# Substitutions in a minibinder against a bacterial JAB domain-containing protein

The starting design was a 63-residue minibinder, modelled with its four-stranded sheet against a helix of the target, a bacterial JAB domain-containing protein. Every structure and binding effect described here was computed, not measured.

Target sequence: MYVAIECVSESKEYIVCVSKAVLGTWRSLKQEKKQSPEAFGVLIGGQNQNASQFWIEDCTQPLARDVSTRTSFLMQDPRHQRSVDRHFKESKGTSGYLGTWHSHPEQIPSPSHVDLKDWHSCCARNSDRNLIFVIVGISYFCIYHRAGTEFKRIYKDLL

Starting binder: MVEKILSKGFTLLDVDEEDGKIFYYFKDPDGYMYYLSVDKDGKEEFIFANPDQIPQEPIPVEL

Predicted complex (target, then binder):
């Protein structure tokens, strides 16, 4: 069952729903110390036809073959893709890859230049749909969406 | 299909089981990742799992 988090940006352009399981994962994996490795994964779910509503049904998390440091990560484990494929197949194509999430050790996170470069690459590889990106901080999580050549924060709420 | 994949120089990384299916995870000689799923009826699907790209739809692989 979803916990509906209405993403009301200042323009009220988007609604994003996040499942309780995903919120629980973020709460358990958040990077409370700068020395801790970043947590990360892919976002899985659906969107409506005009990409004004997204629902985050599930997410992956760091897996055995992934590589991470205090400040970076590389998703190498094929289980990330397997999770996406399972959702896509079981939903008959209505659920799939929505974007990525990762942690920051700040209370209120913001994207780095490396994050923005990675997000542009994700969008370029998935030009058939709109993606969202989540940064999970210690106290807040922030949701971003592409607006032209930039990424705008569309939601910020307590974790 | 496992033996055929190994004969092409792939490395078996891990095996797990979920919901009656067996999943084999492979890395090719260039470092690209794949998984093979085998269902209870023996149906096999060999799928590209590119670490630099997460496609919306599965990408089947032919050996």
């Amino acid at each position: 069952m979803y916990v509906a988090i209405e993403c009301v940006s200042e323009s009220k352009e988007y609604i994003v729903c996040v499942s309780k399981a995903v919120l629980g994962t973020w709460r358990s994996l958040k990077q409370e110390k700068k020395q801790s490795p970043e947590a990360f994964g892919v976002l899985i779910g659906g969107q409506n036809q005009n990409a004004s509503q997204f629902w985050i049904e599930d997410c992956t998390q760091p897996l055995a073959r992934d590589v991470s440091t205090r400040t970076s990560f590389l998703m190498q484990d094929p289980r990330h893709q397997r999770s996406v494929d399972r959702h896509f197949k079981e939903s008959k194509g209505t659920s799939g890859y929505l974007g990525t999430w990762h942690s920051h050790p700040e209370q209120i996170p913001s994207p780095s230049h490396v994050d923005l470069k990675d997000w542009h690459s994700c969008c370029a590889r998935n030009s058939d749909r709109n993606l969202i990106f989540v940064i999970v901080g210690i106290s807040y999580f922030c949701i971003y969406h592409r607006a032209g050549t930039e990424f705008k924060r569309i939601y910020k709420d307590l974790l | 299909m496992v033996e055929k994949i190994l004969s092409k120089g792939f490395t078996l990384l891990d095996v797990d089981e979920e919901d009656g299916k067996i999943f084999y995870y492979f890395k090719d000689p260039d470092g690209y990742m794949y998984y093979l799923s085998v269902d209870k009826d023996g149906k096999e699907e060999f799928i590209f799992a590119n670490p630099d790209q997460i496609p919306q739809e599965p990408i089947p692989v032919e050996l």

The binder's D14, D16, E18 and E45 formed salt bridges with the target's R79, R82 and K89, while its F23, Y25, M33 and Y35 lay against the same helix. The binder's loop from A49 to P58 ran past target Q81 and F88 and reached R125 and R129.

Each candidate was built on, and compared with, the best design so far, called the template. All substitutions were in the binder.

## Y25→W

Y25, on the second strand, packed against target P78, R79 and R82 and hydrogen-bonded to R82. Predicted binding deteriorated after Y25→W. The model could not place this candidate reliably, so there were no contacts to interpret, though the indole may have been too bulky for the site.

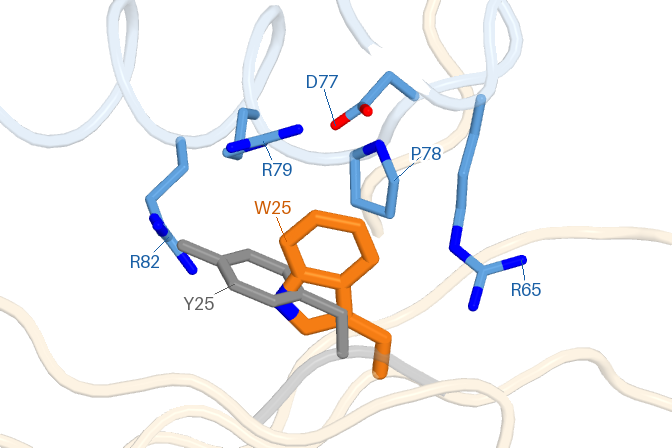
Y25→W near target P78, R79 and R82, with the old side chain gray, the new one orange and target residues blue. Dashes in these pictures mark polar contacts in a single prediction; the text counts only contacts that most of the models share.

## P55→E

P55, in the loop, rested against target Q81. Introducing P55→E greatly improved predicted binding, and this candidate became the template. The backbone of E55 hydrogen-bonded to Q81, while binder I54 and Q56 gained packing against target H80 and G96, respectively. Proline has no amide hydrogen and restricts the backbone, so its removal probably let the loop settle more closely.

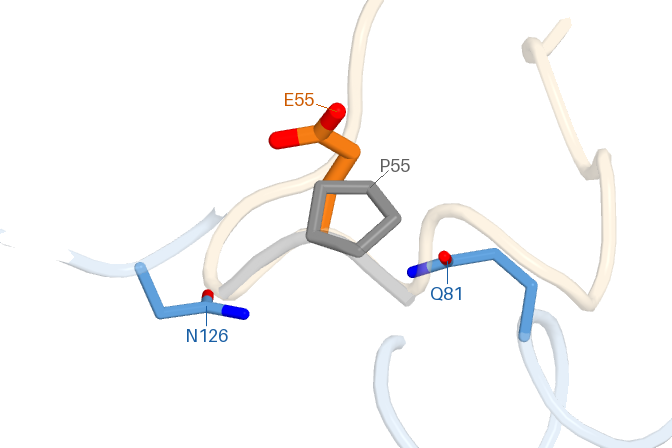
P55→E with target Q81 and N126.

## I47→M and E55→R

I47, on the fourth strand, only grazed target D85, and E55 made its backbone bond to Q81. The binder bearing I47→M and E55→R was predicted to stick better than the template, and both were carried forward. M47 brushed D85 and K89. R55 kept the Q81 bond and added one to the backbone of target R125, while binder Q56 gained packing on target F88 and binder D14 lost a salt bridge to target R65. Arginine's reach offered a plausible explanation, but the two substitutions were not separated.

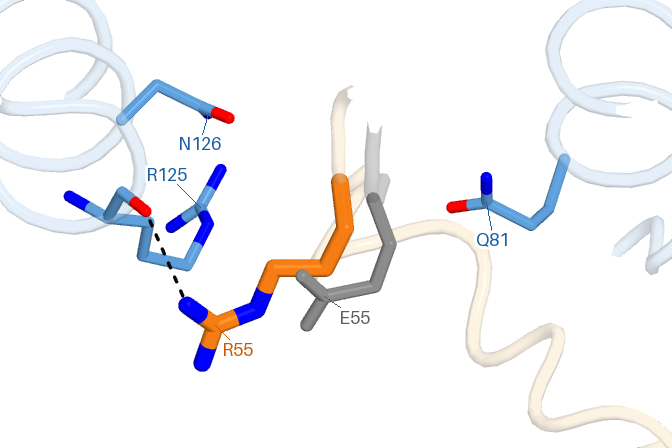
E55→R with target Q81, R125 and N126.

## Q56→P

Q56, in the loop, packed against target F88, G96 and R129 and hydrogen-bonded to the backbone of Y97. Modelled binding deteriorated after Q56→P. Only the R129 contact survived, presumably because proline had neither glutamine's length nor its hydrogen-bonding amide.

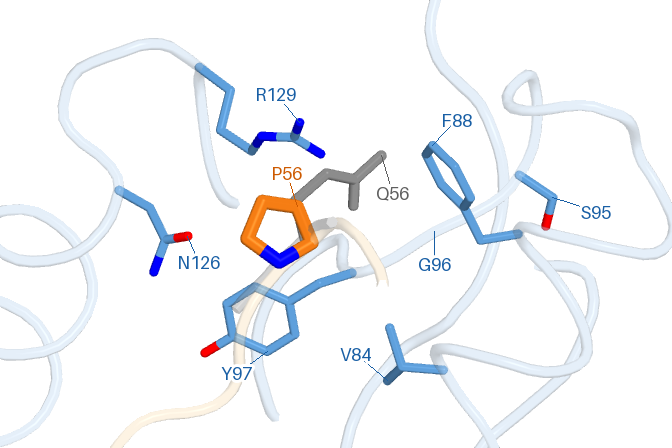
Q56→P among target F88, G96, Y97 and R129.

## D16→E and Q56→P

D16, on the first strand, formed salt bridges with target R79 and R82, while Q56 lay against F88, G96 and R129 and bonded to Y97. Together, D16→E and Q56→P severely impaired predicted binding. P56 again touched only R129, and E16 kept both bridges. The drop exceeded that for Q56→P alone, suggesting an added cost from the longer acid, although the contacts did not show why.

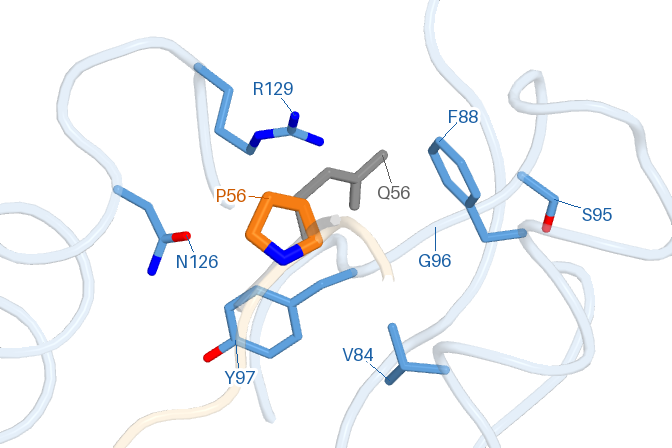
Q56→P with target F88, G96, Y97 and R129.

## I54→L

I54, in the loop, packed among target V42, H80, Q81 and Y97, and its backbone hydrogen-bonded to N126. The binder bearing I54→L was expected to stick less well than the template. Leucine kept the packing partners but lost the N126 bond, and the return of the bridge from binder D14 to target R65 did not compensate. Isoleucine's β-branch may have helped position the backbone.

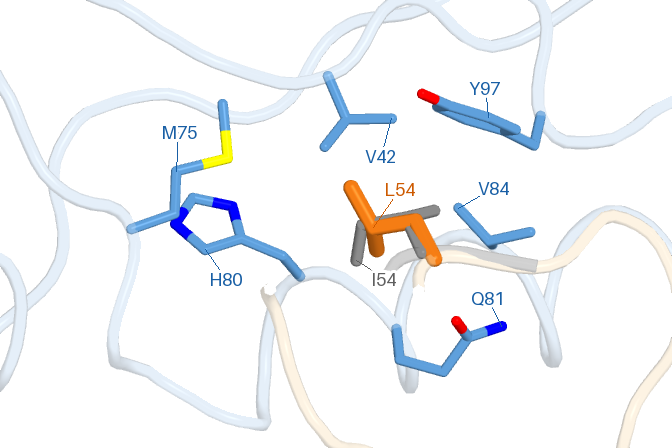
I54→L among target V42, H80, Q81 and Y97.

## Y25→F

Y25 lay across target P78, R79 and R82, with a hydrogen bond to R82. Computed binding remained comparable after Y25→F, and the template was kept. F25 preserved the packing without the hydrogen bond; binder D16 lost its bridge to R82, and D14 gained one to target R65. The ring seemed to matter more than the hydroxyl.

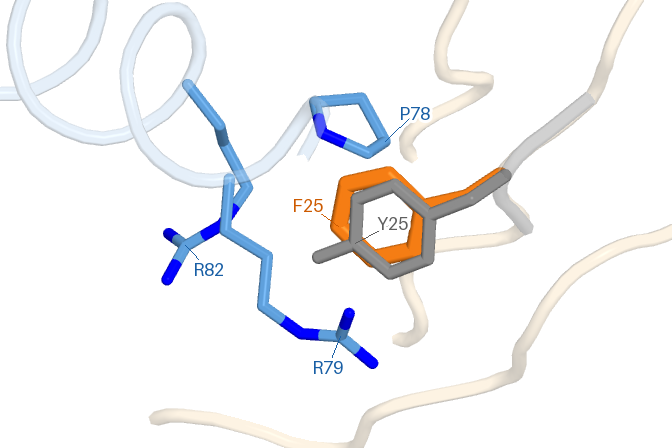
Y25→F against target P78, R79 and R82.

## R55→W

R55 hydrogen-bonded through its backbone to target Q81 and also bonded to the backbone of R125. Introducing R55→W impaired predicted binding. The Q81 bond survived, but the R125 bond disappeared, as did binder M33's packing on target Q76. The rigid indole probably could not reach the backbone as arginine's flexible side chain had.

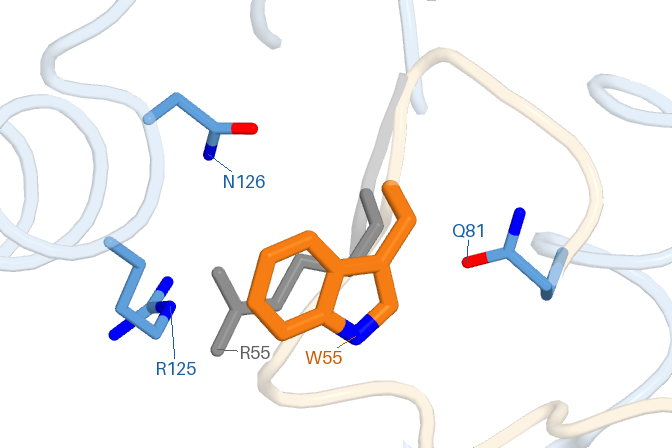
R55→W beside target Q81, R125 and N126.

## A49→M and I54→E

In the loop, A49 sat against target P78 and Q81, while I54 packed among V42, H80, Q81 and Y97 and bonded to N126. The binder bearing A49→M and I54→E was predicted to stick far worse than the template. No dependable binding mode emerged. Crowding at position 49 or a carboxylate in the largely nonpolar site at 54 could have been responsible, but neither was tested alone.

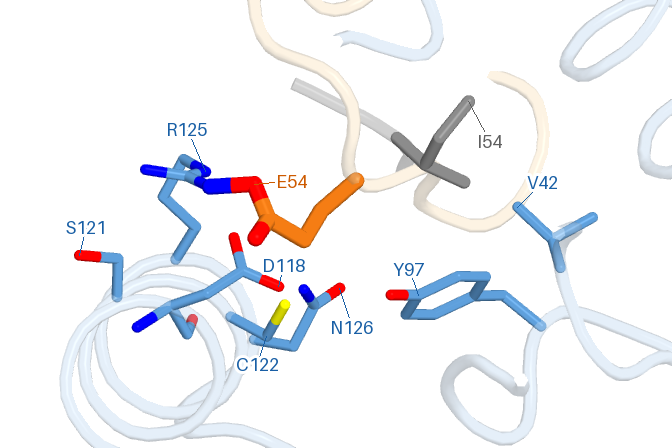
I54→E near target V42, Y97, R125 and N126.

## Y32→N

Y32, on the third strand, had no persistent contact with the target. Predicted binding improved after Y32→N, and this candidate became the template. N32 made no lasting contact either, so the interface did not explain the gain. An indirect effect on the binder's own conformation was possible.

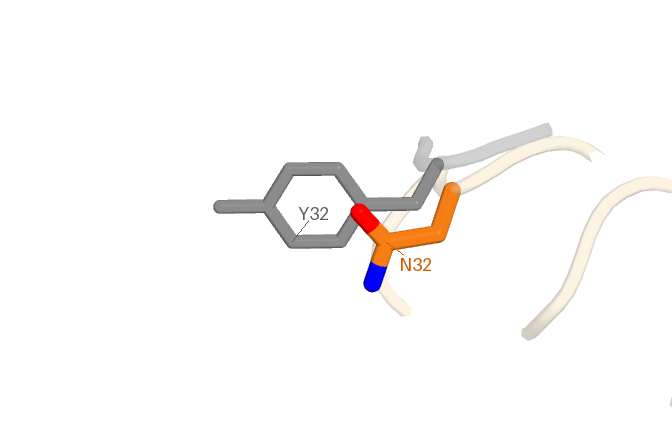
Y32→N, with no target residue near enough to be drawn.

## M47→R

M47 made only glancing contact with target D85 and K89. Introducing M47→R sharply impaired modelled binding. R47 merely brushed D85, without forming a salt bridge, and binder K21 now lay close to the like-charged target K89. Extra positive charge probably suited this basic helix poorly.

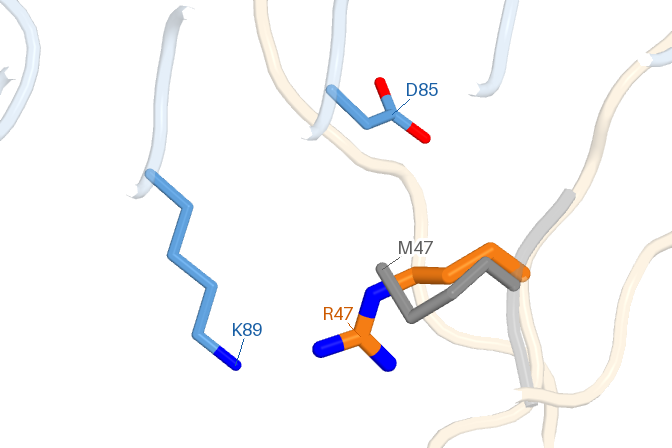
M47→R near target D85 and K89.

## Y25→N

Y25 covered target P78, R79 and R82 and hydrogen-bonded to R82. The binder bearing Y25→N was computed to stick worse than the template. N25 reached only P78, and binder R55 lost its bond to target R125. Taken with the phenylalanine and tryptophan results, this suggested that a single aromatic ring was the best size for lying against the arginines.

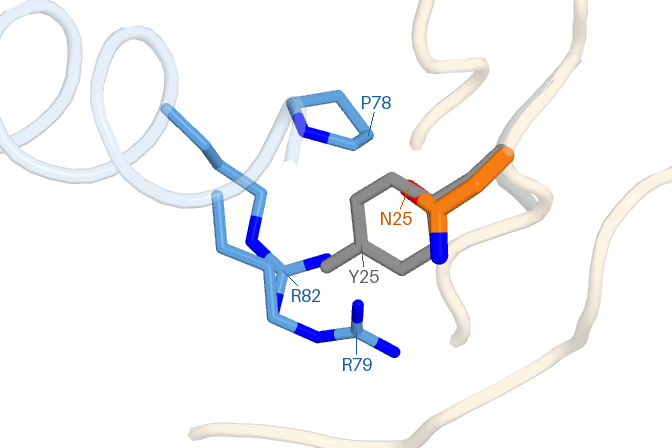
Y25→N with target P78, R79 and R82.

## E57→L

E57, in the loop, packed against target F88. Predicted binding deteriorated after E57→L. Leucine still touched F88, and binder Q56 even gained a backbone bond to target N126, so the contacts gave no reason for the decline. Losing a negative charge near a basic surface may have contributed.

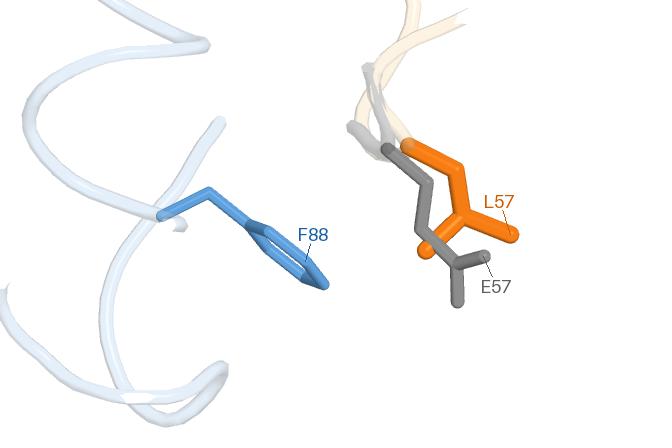
E57→L against target F88.

## D16→F and F23→W

D16 formed a salt bridge with target R79, and F23, on the second strand, packed against R82. Together, D16→F and F23→W greatly impaired computed binding. Both new rings lay on R82, and the bridge from position 16 was gone. Binder Y25 gained a hydrogen bond to R79, while M33 lost contact with target Q76. The missing charge, crowding around R82, or both might have accounted for the result.

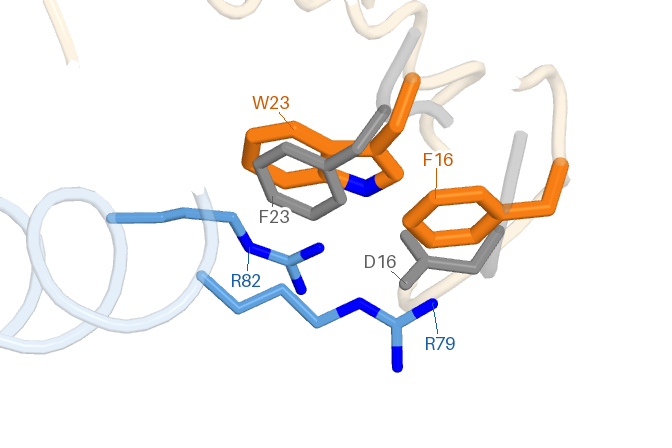
D16→F and F23→W beside target R79 and R82.

## I54→M

In this template, I54 packed against target H80, Q81 and Y97, with its backbone bonded to N126. The binder bearing I54→M was predicted to stick worse than the template. Methionine additionally reached target V42 and V84, yet the N126 bond was lost, along with binder Q56's bond to Y97. As with leucine, holding the loop in place appeared to count for more than hydrophobic contact alone.

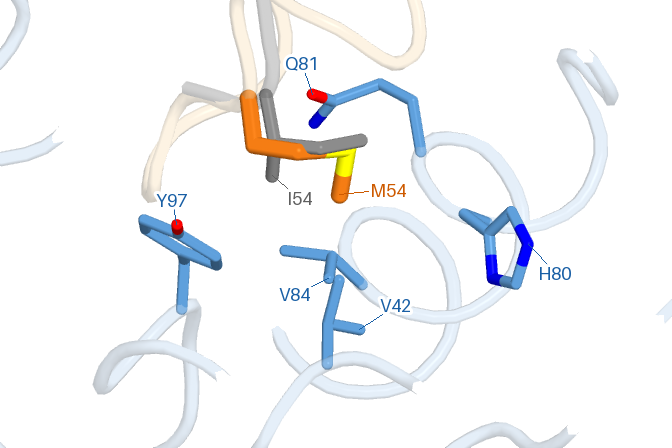
I54→M among target V42, H80, Q81, V84 and Y97.

## P51→V

P51, in the loop, packed against target M75, Q76 and D77. Modelled binding deteriorated after P51→V. Valine kept M75 and Q76 but exchanged D77 for H80, and binder M33 lost its contact with Q76. The proline ring may have fixed a bend that fitted this stretch of the target.

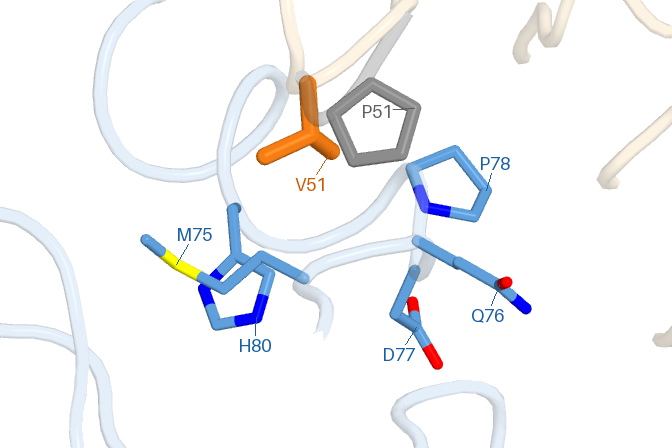
P51→V with target M75, Q76, D77 and H80.

## A49→F

A49 placed its methyl group against target P78 and Q81. Introducing A49→F severely impaired predicted binding. Phenylalanine touched the same residues, but on the binder's first strand L13 lost its packing on target R65, and D14 and D16 lost their bridges to R79. The large ring probably wedged the sheet away from the helix.

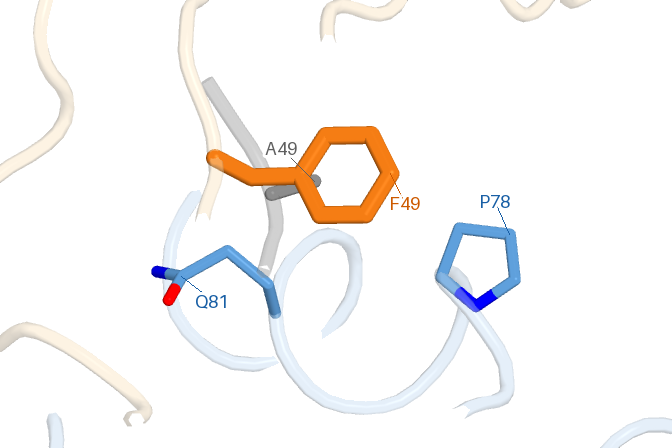
A49→F against target P78 and Q81.

## P51→N and E57→R

P51 rested on target M75, Q76 and D77, and E57 on F88. The binder bearing P51→N and E57→R was expected to stick far worse than the template. N51 hydrogen-bonded to the backbone of M75 but no longer touched D77, binder M33 again lost Q76, and R57 stayed on F88. A looser loop and a reversed charge were both plausible causes, and their shares could not be separated.

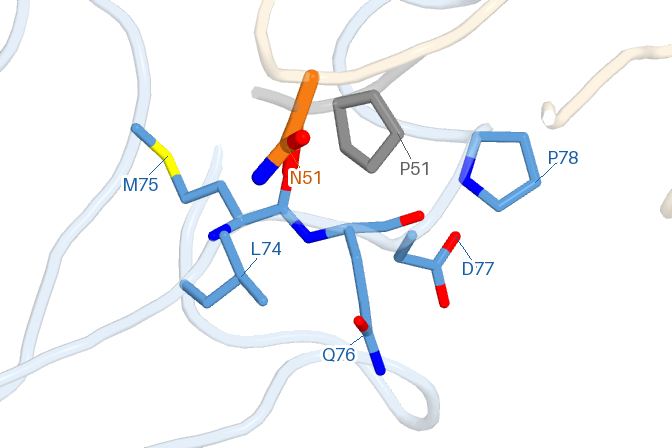
P51→N beside target M75, Q76 and D77.

## The final design and what the target wants

The best design was the template established by Y32→N. It differed from the start by Y32→N, I47→M and P55→R, the last reached by way of glutamate. It was predicted to bind far better than the starting design, with a confidently modelled interface.

Final binder: MVEKILSKGFTLLDVDEEDGKIFYYFKDPDGNMYYLSVDKDGKEEFMFANPDQIRQEPIPVEL

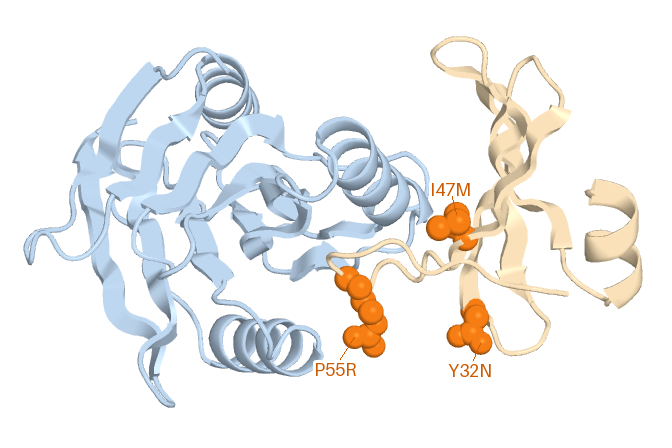
The whole final complex, with the target pale blue, the binder pale orange and side chains that differ from the start shown as orange spheres.

Against the target's basic helix, the predictions favored an acidic sheet with aromatic rings of moderate size. Binder D14 and D16 paired with target R79, E18 with R82 and R86, and E45 with K89. Binder position 25 took tyrosine or phenylalanine, flanked by F23 and Y35, with Y35 hydrogen-bonding to target D85. Several of these residues were never varied, so their roles rested on modelled contacts alone. Asparagine was preferred to tyrosine at 32, for no evident interfacial reason.

In the binder's loop, the predictions favored precise backbone placement: a small residue at 49, proline at 51, and isoleucine at 54, where it packed against target H80, Q81 and Y97. Position 55 did best with a backbone free to bond to target Q81, and arginine there also reached R125. Glutamine at 56 bonded to the target's Y97 backbone, and glutamate was preferred at 57, beside F88.

The predictions argued against proline at 55 or 56, bulk at 49, tryptophan at 25 or 55, a small polar residue at 25 and arginine at 47. Even conservative hydrophobic replacements at 54 were disfavored, and in the models they cost the loop its backbone bond to target N126.